The target was a WYL domain-containing protein from the Bacillus cereus group.

Target sequence: MLTAAIENKNLHFQYESKSGVKTKHVHPIGVYAHDGLWYLPSYDYDRKKVLLYRIDRILSILSTEENEDTFMNLEEWFASSSNVVHSPTQLHVLLTTEGVRQCKSVPYLEEFVIVNEDGTGYINSTIDKGEINFITPLFYRLGKDAKVLEPKELIDGLRIRAKEVLHMYEDEKSC

Starting minibinder sequence: SRRLLDRILDRMEREERSIVAVLLTEEELEEILREAGEDFRLGEPIEYDGHRFVIPAVYRPADGDPDDPIMVIIKKLRRQ

Here is the predicted structure of the unmutated complex.
């Protein structure tokens, strides 16, 4: 019954966490039972990753929106959004110490970060091409703390974003 | 007395699934990695007892509660 209520929906809900009650905006990807509790794996639009939400900690649903994706479980979600063996590309990034710290806050990137003895680091891992658009804003935000060497598609995405920002400030002279 | 990884792979074979999502503790994930070998790389192929598989993702509790499980995605690869 719960899965029918959230099927094809995006949700805004109040969630009770240890840091207080916060509003979350998510795309639910299924409902899983474990040890007498129910879990809602969801793509979190603000944190830009899949997280596990406990259903008993959802205090109220504030709004819903239609979502045309029909995935009802993580197996379907992952199979459709990630074909690591199908569309592989190399992610190679050099990281400053701050770059290392920030990349470790991203769970699926954290495991790929190699930390050098001086505290700098790198990523040199195979990813699916479909992930490039998802990670581009992260690497753009890191700026000089992350130098992307591969893939070219990611480098091109960063260049496009930089040009858009430059255009916003071009010829902005006021008095 | 069967190893955790053997039970998961046997279940995948029995259910004819190439991808599963499994709720585990951190200790259980560590056990799987230990059973499969010394090195872990998220998204890299792992060889175990004639099987090839990957762990492309591990999803964590939203509030970081250590008593809550993690979700481990396991994807079987074709042999050879």
């Amino acid at each position: 019954m719960l899965t029918a209520a959230i099927e094809n929906k995006n949700l805004h809900f109040q969630y009770e966490s240890k840091s207080g009650v916060k509003t979350k905006h998510v795309h639910p990807i299924g409902v899983y039972a474990h040890d007498g509790l129910w879990y809602l794996p969801s793509y979190d639009y603000d944190r830009k990753k899949v997280l596990l939400y406990r259903i008993d900690r959802i205090l109220s649903i504030l709004s819903t929106e239609e979502n045309e994706d029909t995935f009802m479980n993580l197996e379907e979600w992952f199979a459709s959004s990630s074909n690591v063996v199908h569309s592989p590309t190399q992610l190679h990034v050099l990281l400053t110490t701050e770059g290392v710290r920030q990349c470790k806050s991203v769970p699926y990137l954290e495991e790929f970060v190699i930390v050098n003895e001086d505290g700098t680091g790198y990523i040199n891992s195979t990813i699916d091409k479909g992930e490039i658009n998802f990670i581009t804003p992260l690497f753009y935000r890191l700026g000089k703390d992350a130098k992307v060497l591969e893939p070219k598609e990611l480098i091109d995405g960063l260049r496009i974003r930089a040009k858009e920002v430059l255009h916003m400030y071009e010829d902005e002279k006021s008095c | 007395s069967r190893r955790l990884l053997d039970r998961i792979l046997d279940r995948m074979e029995r259910e004819e699934r190439s991808i599963v999502a499994v709720l585990l503790t951190e200790e259980e994930l560590e056990e799987i990695l230990r059973e499969a070998g010394e090195d872990f790389r998220l998204g890299e192929p792992i060889e175990y007892d004639g099987h090839r598989f990957v762990i492309p993702a591990v999803y964590r509790p939203a509030d970081g509660d250590p008593d809550d499980p993690i979700m481990v995605i396991i994807k079987k690869l074709r042999r050879q």

All structures and binding effects described here came from computation, not from experiment.

The first design made Y59S+E44S+P66D in the starting binder. Strand residue Tyr59 had rested on target Val50, while in the loops Pro66 had grazed target Lys18 and Glu44 had made no lasting contact. The predicted effect was negative, and the edits were dropped. The binder moved, with Ser59 still against target Val50. A small hydroxyl side chain probably covered that nonpolar spot less well than a ring.

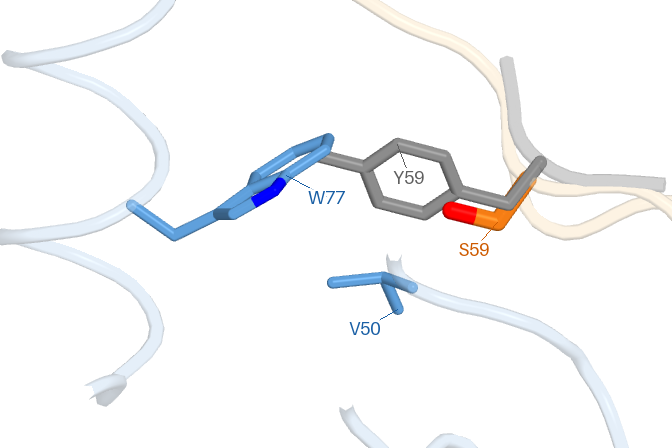
Y59S near target Val50 and Trp77, with the old binder laid onto the new pose (old side chain gray, new one orange, target residues blue). Each close-up shows one of several predicted models, with close polar atoms joined by dashes; a bond that most other predictions lack is treated as absent in the text.

The next design, also made from the start, was L23I+E44K+Y59F. On the binder's first strand, Leu23 had leaned on target His34; Tyr59 had met target Val50, and Glu44 had no regular partner. Predicted affinity increased, making this the best design so far. In an adjusted pose, Ile23 reached target His34 and Tyr39, Phe59 kept target Val50, and Lys44 stayed free. Binder Ile19 gained target Phe78, although binder Asp65 lost its salt bridge to target Arg57. Better nonpolar packing was a plausible cause, but no single edit could be credited.

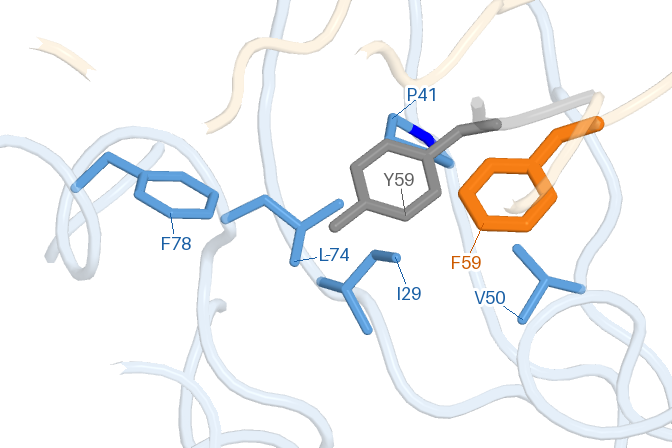
Y59F among target Ile29, Pro41, Val50, Leu74 and Phe78.

On that new background came I19M+K44Q+F59Q. Strand residues Ile19 and Phe59 had touched target Phe78 and Val50 respectively, while Lys44 had held nothing consistently. The combination was predicted to be very harmful. The binder could not be placed reliably, so its new contacts were unknown. A polar amide facing target Val50 may have been costly, as may the more flexible methionine.

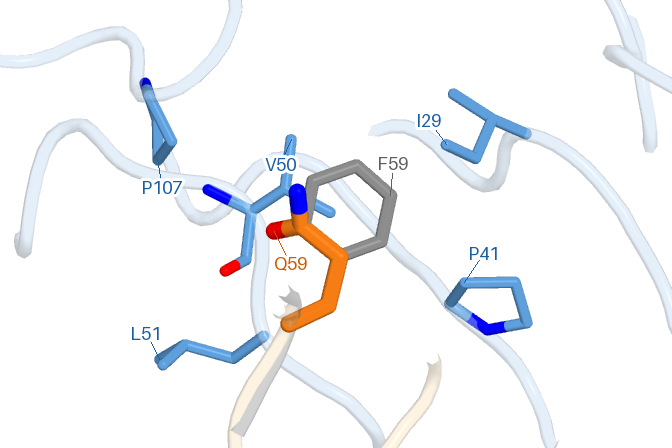
F59Q laid onto the earlier pose, near target Ile29, Pro41, Val50 and Leu51.

In E16D+I23E+M71I, the loop residue Glu16 had been unengaged, Ile23 had lain against target His34 and Tyr39, and Met71 on the fifth strand had reached target Tyr32, Pro41 and Leu52. This design came out far behind the best design so far in the prediction. The binder shifted, and Glu23 hydrogen-bonded to target Tyr32 and His34 but left Tyr39, while Ile71 lost target Pro41. The new polar bonds apparently did not repay the lost packing and the cost of partly burying a charge.

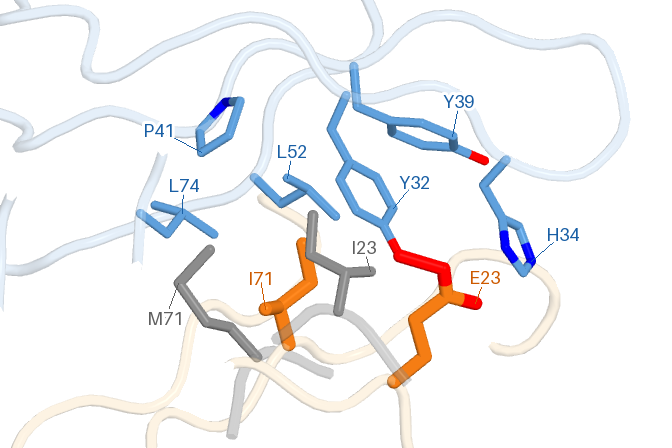
M71I+I23E with target Tyr32, His34, Tyr39, Pro41 and Leu52.

I46K+F59V+G64D replaced the ring that had met target Val50, along with strand residue Ile46 and loop residue Gly64, neither in stable contact with the target. The edits were predicted to be beneficial and were carried forward in the new best design so far. The binder settled differently, with Val59 against target Val50, Leu51, Leu52 and Phe78, while Lys46 and Asp64 remained unengaged. Elsewhere, binder Ile19, Leu33 and Phe40 gained target Glu75, Phe134 and Tyr108 respectively. The compact valine may have let the strand seat more closely, though its effect was not isolated.

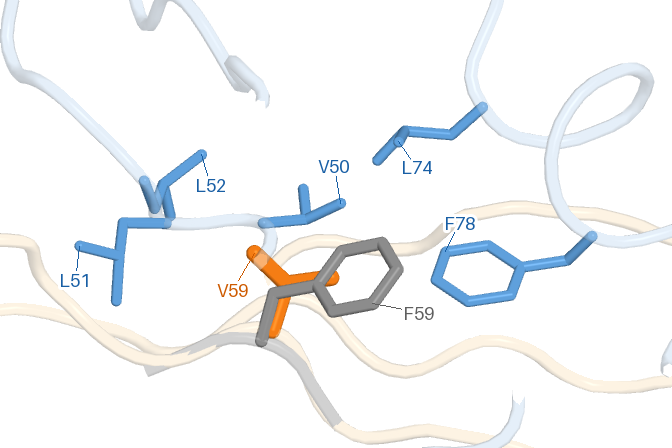
F59V with target Val50, Leu51, Leu52 and Phe78, the old binder laid onto the new pose.

V20L+A57G+I73V altered the binder's strands. Val20 had brushed target Glu75, Ala57 had sat on target Phe78, and Ile73 had spanned target Leu74 and Phe78. The set was predicted to be neutral and was not kept. Leu20 made the same faint contact, Gly57 only skimmed target Phe78, and Val73 lost target Leu74. Binder Pro56 picked up target Phe78, perhaps compensating for the trimmed side chains.

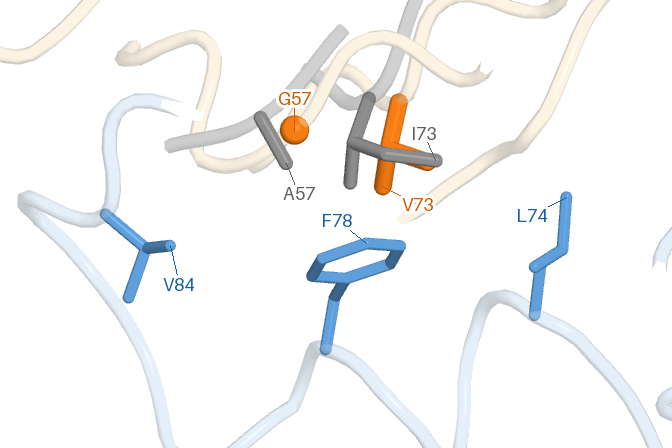
I73V+A57G beside target Leu74, Phe78 and Val84.

Next came E26D+F40S+L42F. Glu26 in the binder's second helix had just reached target Asn133. In a loop, Phe40 had nestled among target Val106, Tyr108 and Phe134, and the Leu42 backbone had hydrogen-bonded to target Glu131. Predicted affinity decreased sharply, and no dependable complex emerged. Serine could hardly have filled the ring's nonpolar site, though the added bulk at binder position 42 may also have interfered.

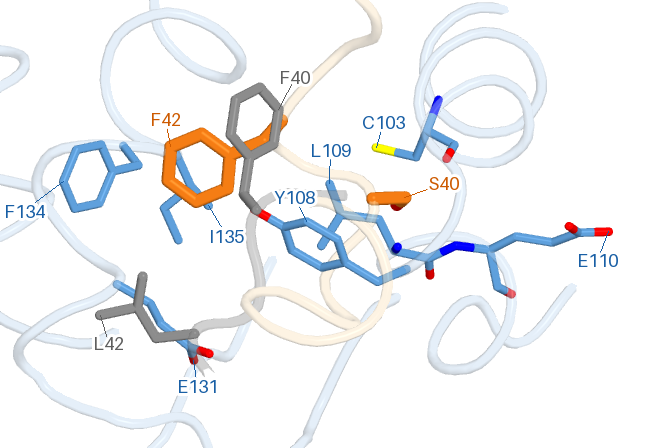
L42F+F40S laid onto the earlier pose, near target Tyr108, Glu131 and Phe134.

With I19K+F40M+P56G, the edited residues were Ile19, which had lain on target Glu75 and Phe78, Phe40 in its site around target Tyr108, and loop residue Pro56, at the edge of target Val84. The design came out behind in the prediction. Lys19 only grazed target Phe78 and Ala79, as Met40 did target Tyr108 and Gly56 target Asn83. Binder Arg17 and Ala21 also lost their bonds to target Glu75. Loosening both hydrophobic patches was the likely cost.

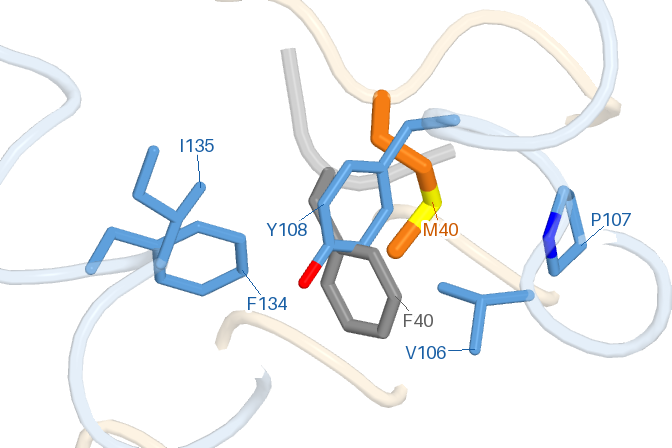
F40M with target Val106, Pro107, Tyr108 and Phe134.

L33K+D39F+P66S changed Leu33, which had projected from the second helix onto target Phe134, together with loop residues Asp39, lightly touching target Tyr108, and Pro66, without a fixed partner. The predicted effect was strongly negative. With no trustworthy placement of the binder, the cause remained uncertain, but a charged lysine would be a poor substitute for leucine against that nonpolar surface.

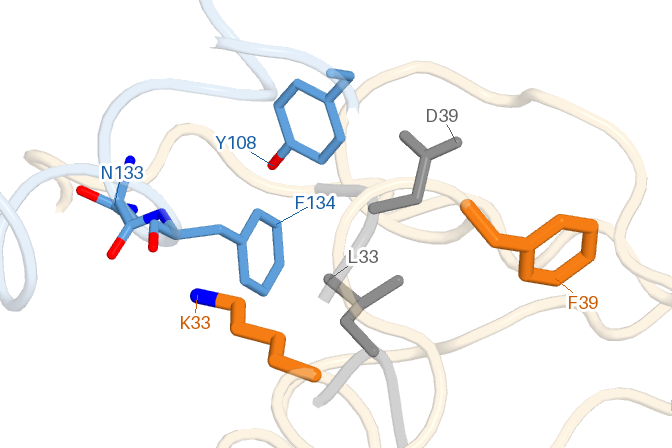
L33K+D39F laid onto the earlier pose, near target Tyr108, Asn133 and Phe134.

Another design combined E30L+F40N+P61E. Helix residue Glu30 had skimmed target Phe134, Phe40 had contacted target Val106, Tyr108 and Phe134, and loop residue Pro61 had brushed target Leu51 and Leu52. These edits were predicted to be highly deleterious, and the binding arrangement was left unresolved. A small polar residue in place of Phe40 was again a reasonable suspect, as was the new charge beside the target's leucines.

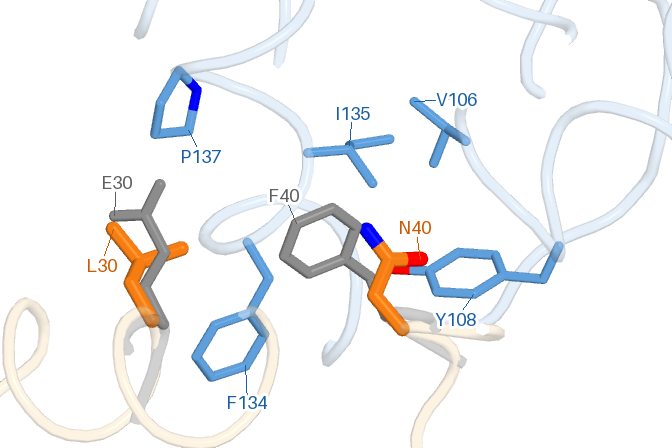
F40N+E30L laid onto the earlier pose, near target Val106, Tyr108 and Phe134.

I23P+E38R+D39N replaced the isoleucine on target His34 and Tyr39 and two loop acids, Glu38 at the fringe of target Pro107 and Tyr108, and Asp39 just touching that tyrosine. The change was predicted to be harmless but no real gain, so it was not adopted. Pro23 kept only target His34, Arg38 formed a salt bridge with target Glu110, and Asn39 grazed target Glu111. Binder Leu33 gained target Tyr108, while binder Asp68 lost its bridge to target Arg57. Such gains and losses may have cancelled.

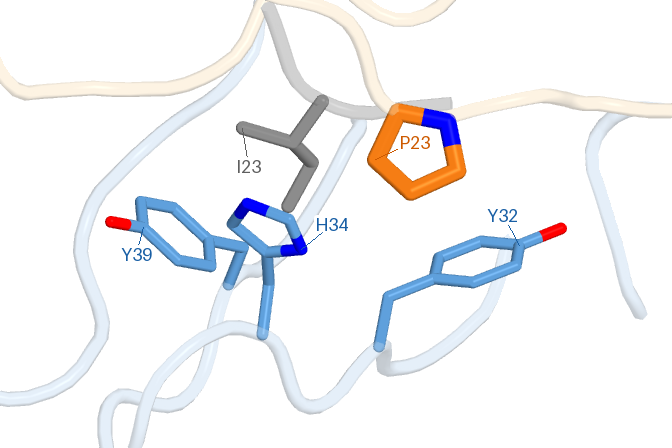
I23P beside target Tyr32, His34 and Tyr39.

In I23L+A57G+K75I, Ile23 had again been on target His34 and Tyr39, Ala57 on target Phe78, and Lys75 of the fifth strand free of lasting contact. Predicted affinity decreased relative to the best design so far. Leu23 retained both partners, and Gly57 kept only a faint touch on target Phe78. As the binder moved, its Arg17, Ala21 and Phe40 lost target Glu75, Leu74 and Phe134 respectively, though other contacts formed. Since A57G had also appeared in a neutral design, the contacts singled out no culprit.

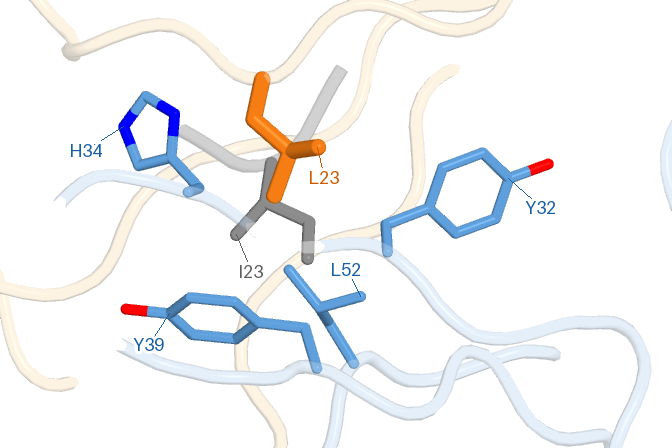
I23L with target Tyr32, His34, Tyr39 and Leu52.

V20H+L42K+P61F followed. Val20 had made glancing contact with target Glu75, and Pro61 with target Leu51 and Leu52, while Leu42 had bonded through its backbone to target Glu131. In the prediction, this design came out far behind. Phe61 spread over target Tyr39, Leu52, Tyr53 and Arg54, and Lys42 paired with target Glu131, yet the repositioned binder lost the contacts of its Leu33, Phe40 and Arg41 with target Phe134, Tyr108 and Phe112. The local gains seemingly came at the expense of that aromatic patch.

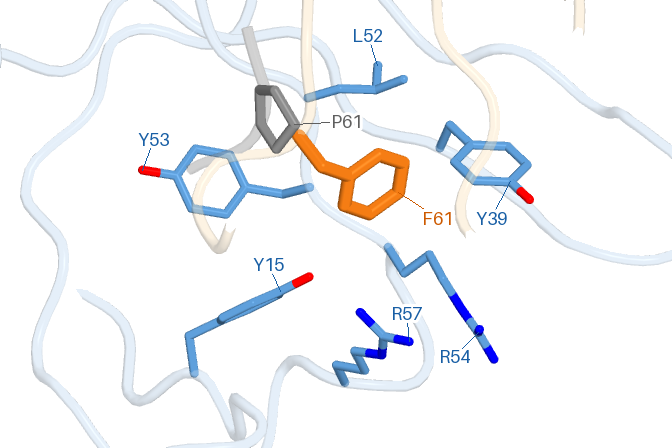
P61F among target Tyr39, Leu52, Tyr53 and Arg54.

Before L29V+V59L+D65E, helix residue Leu29 had just reached target Phe134, Val59 had fitted among target Val50, Leu51, Leu52 and Phe78, and loop residue Asp65 had formed a salt bridge with target Lys18. A large negative effect was predicted. Leu59 held only target Val50, Val29 had no regular contact, and Glu65 hydrogen-bonded to the backbone of target Lys18. The binder shifted, and its Phe40 left target Tyr108. Leucine may have been too long for the close seating that valine allowed.

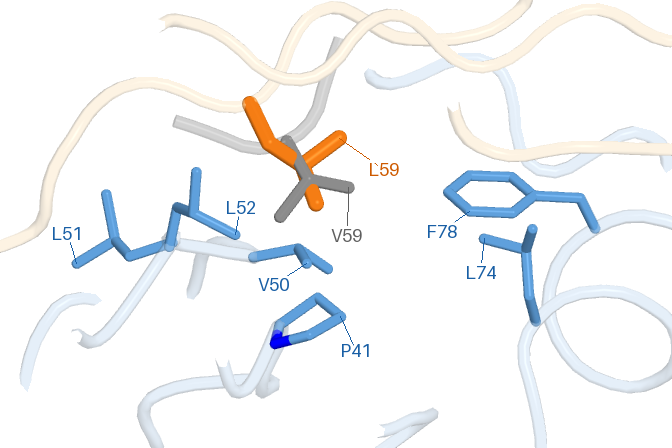
V59L with target Val50, Leu51, Leu52 and Phe78.

G37S+F40K+A62G lay entirely in the binder's loops. Gly37 had brushed target Pro107, and Phe40 had occupied its site by target Tyr108 and Phe134. Ala62 had rested on target Tyr53, its backbone hydrogen-bonded to target Arg47 and Leu52. The edits were predicted to be severely harmful. In the altered pose, neither Ser37 nor Lys40 held the target, Gly62 kept only the bond to target Leu52, and binder Ala21 lost its contacts. Removing nonpolar packing at two separate sites probably contributed.

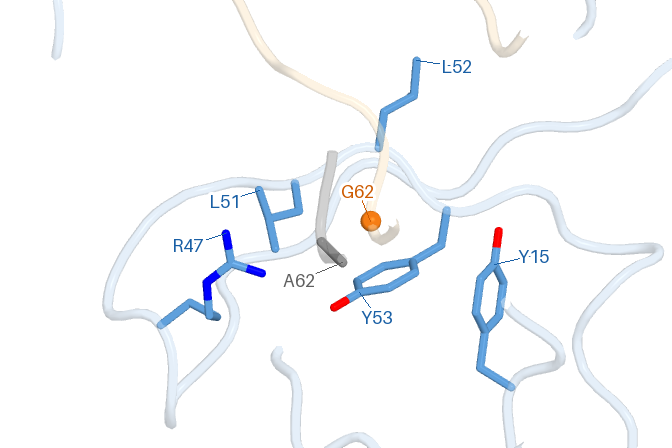
A62G beside target Arg47, Leu51, Leu52 and Tyr53.

A21R+L29W+P69M introduced larger side chains. Strand residue Ala21 had sat against target Tyr32 and Leu74, with a backbone hydrogen bond to target Glu75; Leu29 had grazed target Phe134, and loop residue Pro69 had lain on target Tyr39. Predicted affinity decreased greatly. Arg21 bonded to target Tyr32 and Glu75 but left Leu74, Trp29 found no stable partner, and Met69 kept target Tyr39. Binder Arg17 lost its salt bridge to target Glu75, and binder Phe40 lost target Tyr108. The new arginine may merely have displaced an existing ion pair while sacrificing packing.

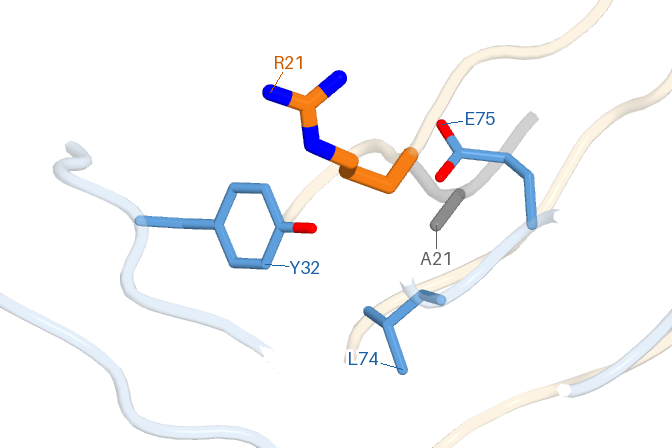
A21R with target Tyr32, Leu74 and Glu75.

E38F+V59W+M71W placed aromatic rings where Glu38 had skimmed target Pro107 and Tyr108, Val59 had met target Val50, Leu51, Leu52 and Phe78, and Met71 had reached target Tyr32, Pro41, Leu52 and Leu74. The result was predicted to be strongly deleterious, with no credible docking of the binder. Two tryptophans were probably more than this closely fitted region could hold.

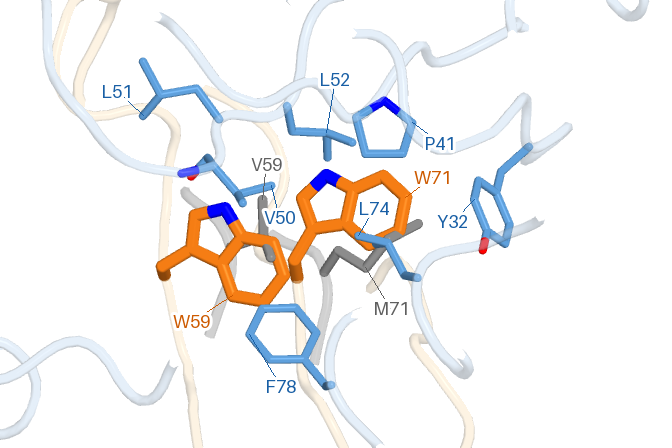
V59W+M71W laid onto the earlier pose, among target Tyr32, Pro41, Val50, Leu52 and Phe78.

In A21I+E38N+L42M, Ala21 had engaged target Tyr32, Leu74 and Glu75, Glu38 had brushed target Pro107 and Tyr108, and the Leu42 backbone had bonded to target Glu131. The predicted effect was negative. Asn38 and Met42 preserved the old contacts. Ile21 touched the same target residues as alanine but lost its backbone hydrogen bond, and binder Ile73 came off target Leu74. The branched side chain may have held the strand slightly away from the target's helix.

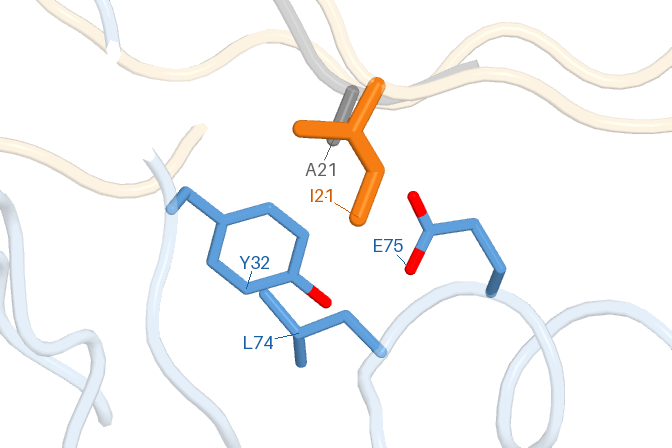
A21I beside target Tyr32, Leu74 and Glu75.

The best design overall was the fifth, which carried L23I+E44K+I46K+Y59V+G64D relative to the start and came out far ahead of it in the prediction, with a confidently modelled interface.

Final sequence: SRRLLDRILDRMEREERSIVAVILTEEELEEILREAGEDFRLGKPKEYDGHRFVIPAVVRPADDDPDDPIMVIIKKLRRQ

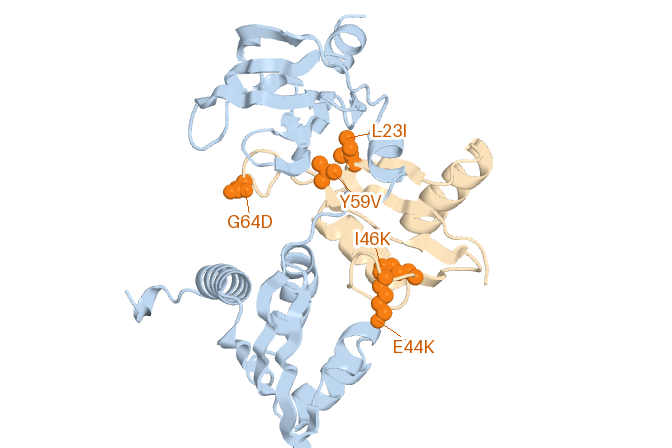
The whole final complex, with the target pale blue, the binder pale orange and the side chains that differ from the start as orange spheres.

The predictions favored a binder that covered two nonpolar regions of this target at once, although every design combined edits, so preferences at single positions remained inferences. At the region around target Val50, Leu52, Leu74 and Phe78, they favored closely fitting hydrophobic residues on the binder: compact valine at 59, small alanine at 21, methionine at 71 and isoleucine at 19, supported by Ala57 and Ile73. Beside it, binder Ile23 suited target His34 and Tyr39, and proline was tolerated there in one combination. At the region formed by target Val106, Tyr108 and Phe134, they favored the binder's aromatic Phe40 and aliphatic Leu33. Every design that replaced either came out behind.

Polar contacts framed this packing in the favored model. Binder Arg60 and Ala62 paired backbone to backbone with target Leu52, the binder's acidic Asp63, Asp65 and Asp68 met the basic group of target Lys18, Arg54 and Arg57, and binder Arg17 bridged to target Glu75. Designs fared worse when they put polar or charged side chains on the nonpolar regions or enlarged binder Ala21, Val59 or Met71. The predictions favored keeping both regions seated over adding a hydrogen bond, salt bridge or ring at the expense of either.